# Mutating an antibody Fv against the transcriptional regulator SinR

The surface covered by this binder lies on SinR, a helix-turn-helix transcriptional regulator from Eubacteriales, and has two parts. One is a helical face that carries tyrosines among charged and polar side chains. The other is the C-terminal tail, a loop in which basic and acidic residues alternate before a final methionine. All structures and binding outcomes described here came from computation, and none was measured in an experiment.

Target sequence: MGNYTRYYNIIGENIAYYRKKKHLTQEGLALKANISRVHISHIEAKNVHKAPSLDILFRLCDILDIEPYQLFKEREDM

Starting Fv: VH: EVKLDETGGGLVQPGRPMKLSCVASGFPFRSVAMNWVRQSPEKGLEWVAQIRDKDYLRETYYSDSVKGRFTISRDDSKSSVYLQMNNLRAEDMGIYYCTSWYNKNHYWGQGTLVTVSA VL: DVVMTQTPLSLPVSLGDQASISCRSSQSLLNSIGDQRLHWYLQKPGQSPKLLIYKASNRASGVPDRFSGSGSGTDFTLKISRVEAEDLGVYFCSQTVQHPKTFGGGTKLEIK

Modelled complex:
């Protein structure tokens, strides 16, 4: 299996960014997504070696009112 | 082919305003952050301001040396970014570049010269 | 602010020589997603800067393979394996790990 930690960090940073713009706590987002807060915390954590499922990511995009491509943008474009 | 074209530089007295413009083409401007960078003999290359794209709410960032005096803005329908410079000082003098990162490259315009006469 | 220090300030070479330019930063340039946010530019006389190397070691499109970048953390190097006339000019490093983005003072590569 390849090491895709960089991309998982990008996804986690974007989820945290858009969650905060919606004024949601991790617990609040977890409730709306019908998953545990620990699950949201893991998705947003740095240096995670496992991807969340696509179904979870798409569900989060719906809740955060974003398109899936926005999860993959680098927040600090140089 | 990416192109960035700065205009609006010239001679200005201290304390007076000036507005720079940059027209962009050859990349998806609406999805790309834009920056102003200036160059002078005394300070070299100096980042001035950034405006993010719509996906990041067009958030803006400024160097401390210009904060409160300069305003960066964009008009996505015109593929243009602007720098409103108020209360210009001698230390603001230099060549101003419009820049963007896109597709693993960093594009710079040709620059527009701002001269602040003391 | 992250201070970027380049050495040497001037690097006289003969065509065909290897050249090596150092850039040191006052803080680590490793960002939260694992990139070394250090970049190298060449500015030829009368031109704007052009990107050579991004994220410490990746050549930008169209940059010859005689250019290579290396380093991590606070200590970075640009090497030119065989200097050509078109390589002459001023080289800058920069960091994009945090605002304000900052640049090195430049290294002038010139003929002996």
């Amino acid at each position: 299996m390849g090491n895709y930690t960089r991309y998982y960090n990008i996804i986690g940073e974007n989820i945290a960014y858009y969650r905060k713009k919606k004024h949601l706590t991790q617990e609040g987002l977890a409730l709306k997504a019908n998953i545990s807060r620990v699950h949201i915390s893991h998705i947003e954590a740095k240096n995670v070696h496992k991807a969340p499922s696509l179904d979870i990511l798409f569900r989060l995009c719906d809740i955060l009112d974003i398109e899936p491509y926005q999860l993959f943008k680098e927040r600090e474009d140089m | 082919e990416v192109k960035l074209d700065e205009t609006g530089g010239g001679l200005v007295q201290p304390g007076r305003p000036m507005k720079l413009s940059c027209v962009a083409s050859g990349f998806p401007f609406r999805s790309v952050a834009m920056n102003w960078v200036r160059q002078s003999p005394e300070k070299g290359l100096e980042w001035v301001a950034q405006i993010r794209d719509k996906d990041y709410l067009r958030e803006t960032y400024y160097s401390d040396s210009v904060k409160g005096r300069f305003t960066i803005s964009r008009d996505d329908s015109k593929s243009s970014v602007y720098l409103q410079m108020n209360n210009l000082r001698a230390e603001d003098m230099g060549i101003y570049y419009c820049t963007s990162w896109y597709n693993k490259n960093h594009y710079w315009g040709q620059g527009t010269l701002v001269t602040v006469s003391a | 602010d992250v201070v970027m220090t380049q050495t040497p300030l001037s690097l006289p070479v003969s065509l065909g020589d290897q050249a090596s330019i150092s850039c040191r930063s006052s803080q680590s340039l490793l960002n939260s997603i694992g990139d070394q946010r250090l970049h190298w530019y060449l500015q030829k006389p009368g031109q704007s800067p052009k990107l050579l190397i991004y994220k410490a070691s990746n050549r930008a499109s169209g940059v010859p393979d005689r250019f290579s970048g290396s380093g991590s953390g606070t200590d970075f190097t640009l090497k030119i394996s065989r200097v050509e006339a078109e390589d002459l000019g001023v080289y800058f490093c920069s960091q994009t790990v945090q605002h304000p983005k900052t640049f090195g003072g430049g290294t002038k590569l010139e003929i002996k």

Residues are numbered sequentially along each chain, without an antibody numbering scheme. In the starting model, heavy-chain CDR-H2 lay against target Y17, Y18, K21, Y69, Q70 and K73. Light-chain CDR-L1 reached target R6, N9, I10 and E13, and both chains met the tail. Each trial mutated the running best, initially the starting design, and was compared with it.

## Trial 1: heavy-chain S31->E / light-chain I33->D

The double mutation heavy-chain S31->E / light-chain I33->D was predicted to diminish binding greatly and was discarded. Heavy-chain S31, in CDR-H1, had only grazed target K73, while light-chain I33, in CDR-L1, had rested against target N9, I10 and E74. The mutant could not be placed reliably on the target, so its contacts were unknown. An aspartate replacing a hydrophobic side chain beside target E74 was a plausible liability, but the two mutations could not be separated.

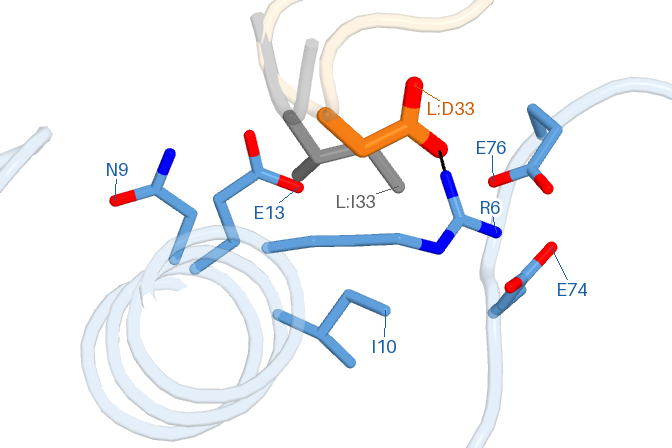
Light-chain I33->D is shown with target R6, N9, I10, E13, E74 and E76, with the old side chain gray, the new one orange and the target residues blue. The close-ups each come from a single predicted structure, whose polar contacts are dashed; some don't hold up in repeat predictions, and the text doesn't count them.

## Trial 2: heavy-chain W101->L

With heavy-chain W101->L, predicted binding was essentially unchanged, and the tryptophan stayed. This CDR-H3 residue had lain against target M78 and hydrogen-bonded to its backbone. Leucine gave up that bond but touched both target D77 and M78. Elsewhere, light-chain K101 gained a salt bridge to target D77 while light-chain R37 lost one to target E74. The tail seemed able to settle around a smaller hydrophobic residue.

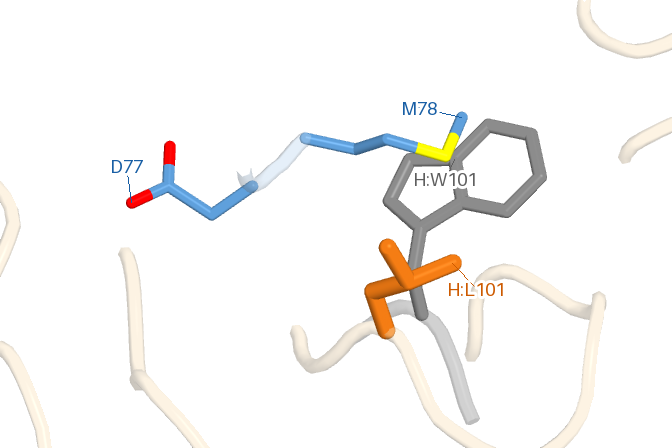
Heavy-chain W101->L is shown with target D77 and M78.

## Trial 3: heavy-chain D53->Q

Heavy-chain D53->Q gave a poorer predicted binder and was not kept. The aspartate, in CDR-H2, had formed a salt bridge with target K73, although it also sat near the like charge of target D77. Glutamine made no stable contact, and neighbouring heavy-chain D55 lost its contact with target Y18 and its packing against Y69 and Q70. The bridge apparently mattered more than the repulsion and may have helped position the loop.

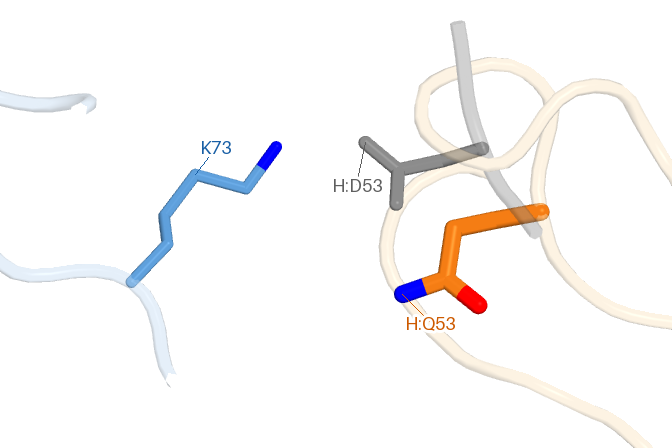
Heavy-chain D53->Q is shown with target K73.

## Trial 4: heavy-chain S31->K / D55->E

Predicted binding was reduced by heavy-chain S31->K / D55->E, leaving the starting design as the running best. Heavy-chain D55 had fitted against target Y69, Q70 and K73, with a hydrogen bond to Y69, a salt bridge to K73 and a bond from its own backbone to Y18. No dependable model of the mutant complex emerged. Glutamate may have been too long for this site, or the new lysine may have been repelled by target K73.

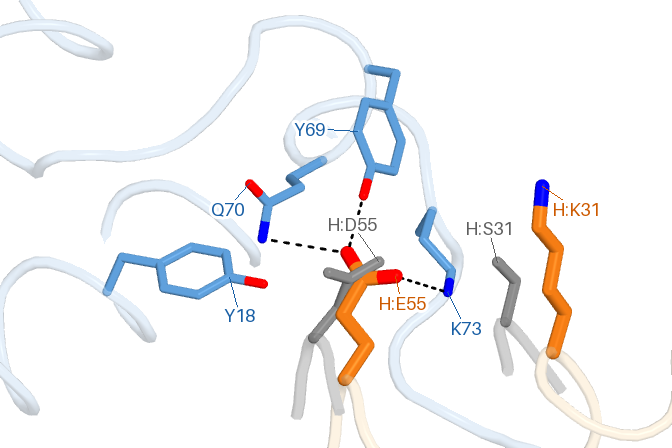
Heavy-chain S31->K / D55->E is shown with target Y18, Y69, Q70 and K73.

## Trial 5: heavy-chain L57->F

Heavy-chain L57->F was predicted to boost binding and became the running best. Leucine at this CDR-H2 position had touched only target K21, whereas phenylalanine also reached target Y17 and Y18. A broad, flat ring suits a patch made of tyrosine rings and the aliphatic stem of a lysine. The added packing probably outweighed the loss of a hydrogen bond from heavy-chain Y56 to the backbone of target K73.

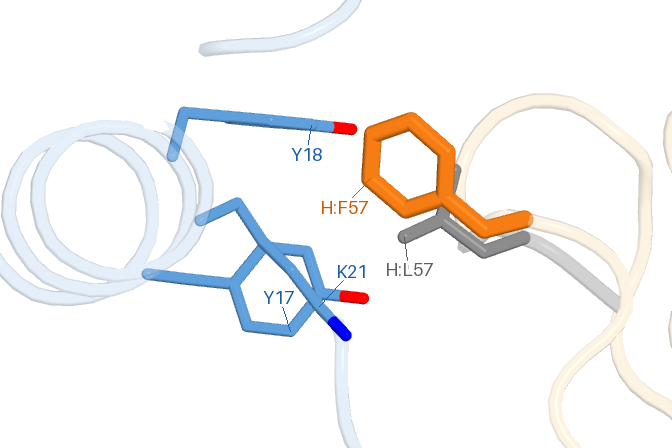
Heavy-chain L57->F is shown with target Y17, Y18 and K21.

## Trial 6: light-chain D35->N

The mutation light-chain D35->N was expected to hurt binding and was dropped. In CDR-L1, the aspartate had paired with target R6 while lying close to target E74. Asparagine, similar in shape but neutral, exchanged that salt bridge for a hydrogen bond to E74, and heavy-chain R52 gained a salt bridge to target D77. Since these gains did not compensate, the charge facing target R6 appeared to be worth its acidic neighbour.

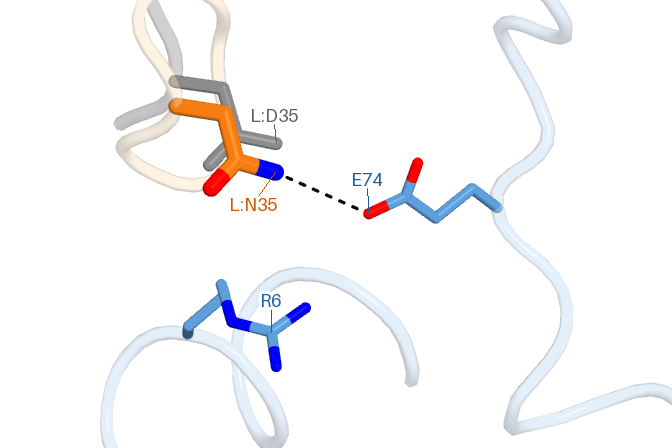
Light-chain D35->N is shown with target R6 and E74.

## Trial 7: heavy-chain F57->I / light-chain I33->K

Combining heavy-chain F57->I / light-chain I33->K produced a much poorer predicted binder, and neither mutation was retained. The pair removed the ring lying on target Y17, Y18 and K21 and put a charge where isoleucine had met target N9, I10 and E74. The mutant's position on the target was too uncertain to read contacts from. Lost hydrophobic packing at either site could have been responsible.

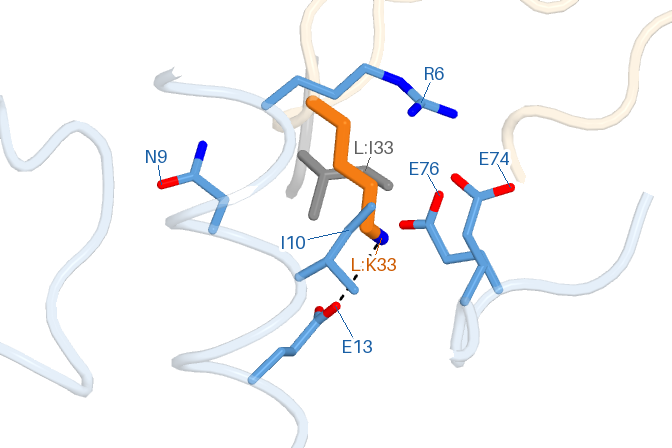
Light-chain I33->K is shown with target R6, N9, I10, E13, E74 and E76.

## Trial 8: heavy-chain Y56->F

Predicted binding improved with heavy-chain Y56->F, which joined F57 in the running best. The tyrosine had lain against target Y17, K73 and R75, but no longer made the hydrogen bonds seen in the starting model. Phenylalanine kept the packing and extended it to target Y18. A hydroxyl without a partner is costly to bury, so its removal may have let the ring settle more closely. New hydrogen bonds from heavy-chain N35 and light-chain R37 to target D77 may also have contributed.

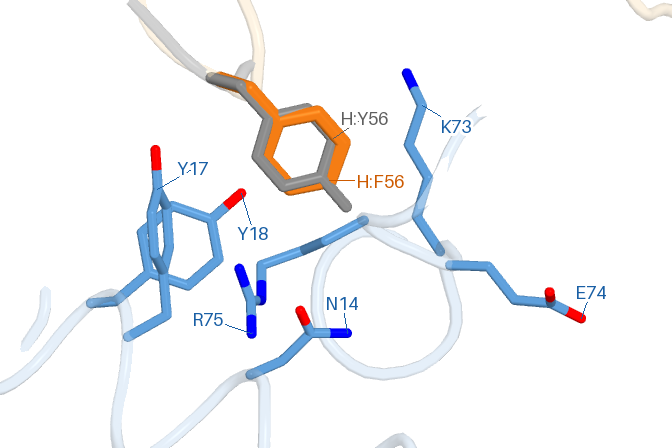
Heavy-chain Y56->F is shown with target N14, Y17, Y18, K73, E74 and R75.

## Trial 9: light-chain R37->K

Light-chain R37->K left predicted binding about where it was, so arginine remained. This CDR-L1 residue had formed salt bridges with target E74 and E76 and hydrogen bonds to the backbone of E76 and D77. Lysine kept only the bond to D77 and leaned on target M78, whose backbone gained hydrogen bonds from light-chain H39 and T96. The tail again seemed to trade one set of partners for another at little cost.

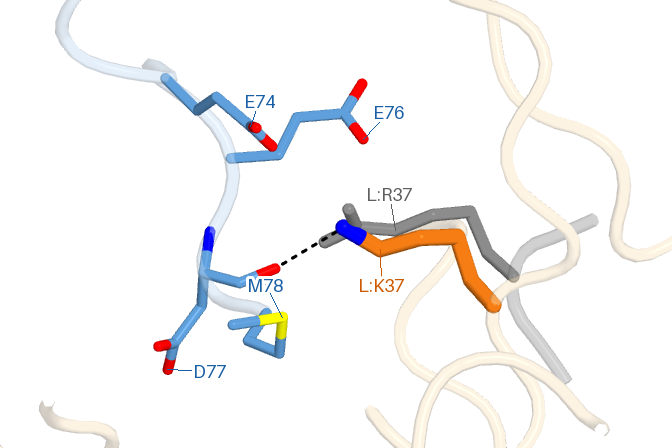
Light-chain R37->K is shown with target E74, E76, D77 and M78.

## Trial 10: heavy-chain F56->W / light-chain I33->E

The pair heavy-chain F56->W / light-chain I33->E sharply reduced predicted binding and was set aside. Tryptophan touched the same target residues as phenylalanine: Y17, Y18, K73 and R75. Glutamate kept isoleucine's contact with target I10, lost those with R6, N9 and E74, and brought a negative charge close to E13 and E74. Repulsion was the more visible explanation, although the bulkier ring was not tested alone and could have shared the blame.

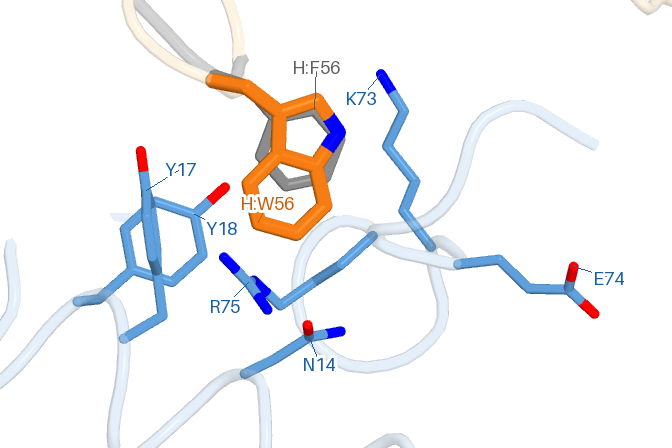
Heavy-chain F56->W is shown with target N14, Y17, Y18, K73, E74 and R75.

## Trial 11: heavy-chain R52->Q / R58->Y

Heavy-chain R52->Q / R58->Y yielded a better predicted binder, and both CDR-H2 mutations were carried forward. Heavy-chain R52 had hydrogen-bonded to the backbone of target R75, whereas glutamine only brushed R75 and D77. Position 58 had no lasting target contact before or after. The tail shifted, however, so that heavy-chain A33, N35 and Q50 engaged target E76 in place of D77. This arrangement may have fitted better, but the mutated residues' own contacts did not explain the gain, and neither could be credited alone.

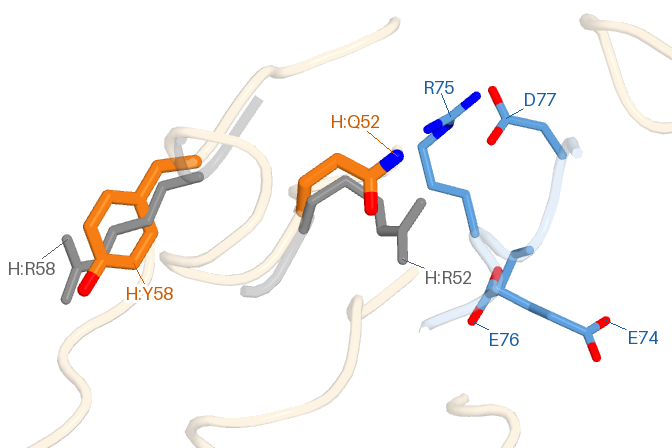
Heavy-chain R52->Q / R58->Y is shown with target E74, R75, E76 and D77.

## Trial 12: heavy-chain F57->I

On its own, heavy-chain F57->I was predicted to diminish binding severely, and phenylalanine was retained. Isoleucine touched target K21 but lost Y17 and Y18, and new contacts from heavy-chain F56 did not make up the difference. Like the original leucine, it failed to reach the tyrosines, suggesting that this position needed an aromatic ring's reach as well as hydrophobicity. This mutation might also have sufficed to cause the decline in trial 7.

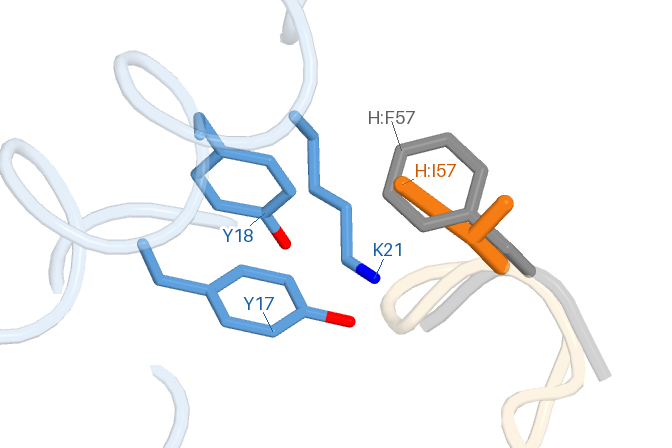
Heavy-chain F57->I is shown with target Y17, Y18 and K21.

## Trial 13: heavy-chain S31->Q

Heavy-chain S31->Q made no appreciable difference to predicted binding and was not adopted. By this stage the serine's backbone was hydrogen-bonded to target K73. Glutamine preserved that bond and added one through its side chain. Such a bond between flexible side chains at the rim of an interface competes with water, which may explain why it brought so little.

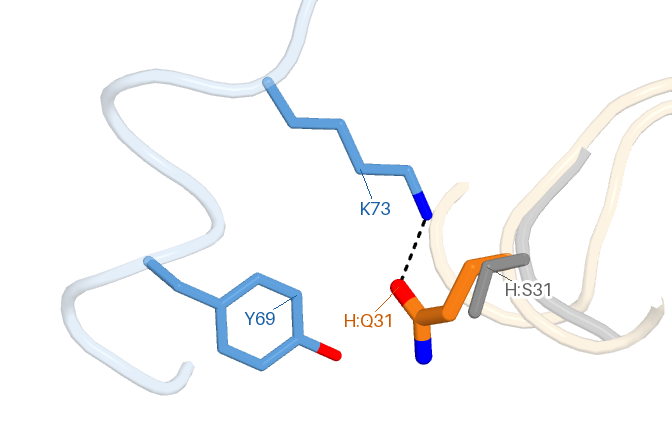
Heavy-chain S31->Q is shown with target Y69 and K73.

## Trial 14: heavy-chain D55->F / light-chain K55->L

The combination heavy-chain D55->F / light-chain K55->L was expected to hurt binding, and the running best stood. Phenylalanine preserved the packing on target Y69, Q70 and K73 and the backbone bond to Y18, but lost the hydrogen bond to Y69 and the salt bridge to K73. In CDR-L2, leucine made no steady contact where lysine had paired with target E74, near the like charge of R6. Each mutation removed a charge pair, so either could have caused the decline.

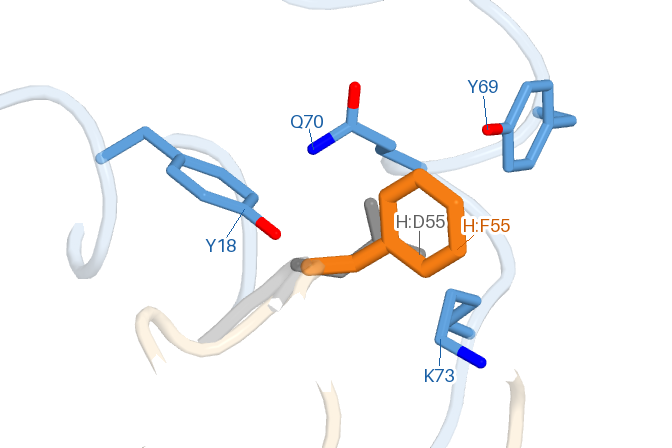
Heavy-chain D55->F is shown with target Y18, Y69, Q70 and K73.

## Trial 15: heavy-chain D55->R

Predicted binding fell steeply with heavy-chain D55->R, which was discarded. Arginine kept the backbone bond to target Y18 and still touched K73, but a like-charge encounter replaced the salt bridge, and contacts with Y69 and Q70 disappeared. Heavy-chain A33 and N35 also let go of target E76. Charge reversal and greater length probably both counted, consistent with a site suited to a short acidic side chain.

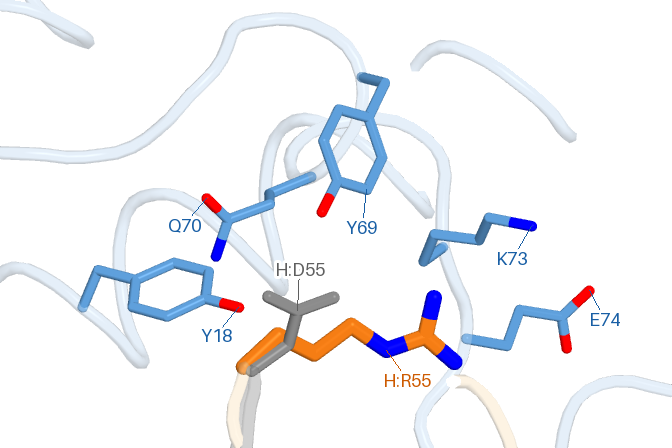
Heavy-chain D55->R is shown with target Y18, Y69, Q70, K73 and E74.

## Trial 16: heavy-chain N35->G

Heavy-chain N35->G was a poorer predicted binder than the running best and was not kept. The asparagine, in CDR-H1, had hydrogen-bonded to target E76, and glycine offered no side chain to replace it. Heavy-chain A33 and Q50 lost E76 as well, suggesting that the asparagine helped hold the glutamate within a small cooperative network.

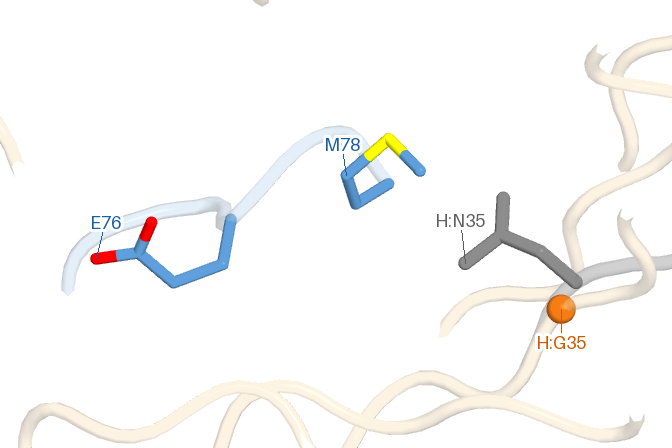
Heavy-chain N35->G is shown with target E76 and M78.

## The final design

The best design overall was the one from trial 11, carrying heavy-chain R52->Q / Y56->F / L57->F / R58->Y and an unaltered light chain. It was a far better predicted binder than the starting design, and its interface was modelled with confidence.

Final Fv: VH: EVKLDETGGGLVQPGRPMKLSCVASGFPFRSVAMNWVRQSPEKGLEWVAQIQDKDFFYETYYSDSVKGRFTISRDDSKSSVYLQMNNLRAEDMGIYYCTSWYNKNHYWGQGTLVTVSA VL: DVVMTQTPLSLPVSLGDQASISCRSSQSLLNSIGDQRLHWYLQKPGQSPKLLIYKASNRASGVPDRFSGSGSGTDFTLKISRVEAEDLGVYFCSQTVQHPKTFGGGTKLEIK

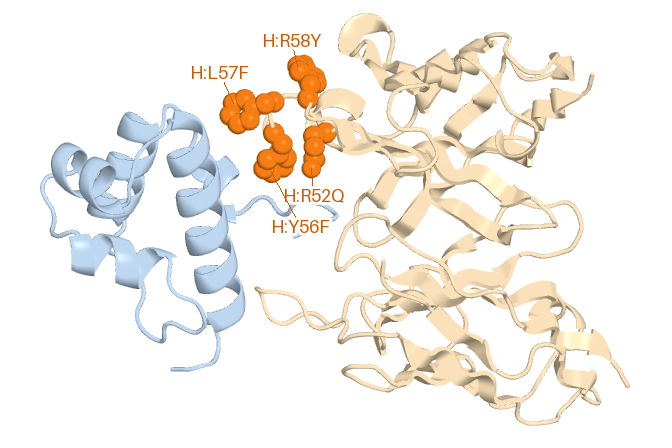
The whole final complex is shown with the target pale blue, the binder pale orange and the side chains that differ from the start as orange spheres.

## What this target wants from a binder

The predictions favored aromatic packing flanked by matched charges. Phenylalanines at heavy-chain 56 and 57 covered target Y17 and Y18, and each improved predicted binding when introduced alone. Aspartates were favored at heavy-chain 53 and 55, facing target K73, and at light-chain 35, facing target R6. Heavy-chain E59 paired with target K21 but was never varied.

At the tail, the models favored hydrogen bonds to target E76 from the amides of heavy-chain N35 and Q50, of which only N35 was tested. Heavy-chain Q52 and Y58 were supported only as a pair. Conservative changes were tolerated at heavy-chain 101 and light-chain 37, as was glutamine at heavy-chain 31.

The predictions argued against an aliphatic residue at heavy-chain 57, a positive charge at heavy-chain 55, glycine at heavy-chain 35, and neutral replacements for heavy-chain D53 or light-chain D35. They also favored keeping light-chain I33 hydrophobic against target I10, though less conclusively, because every charged replacement came with a second mutation.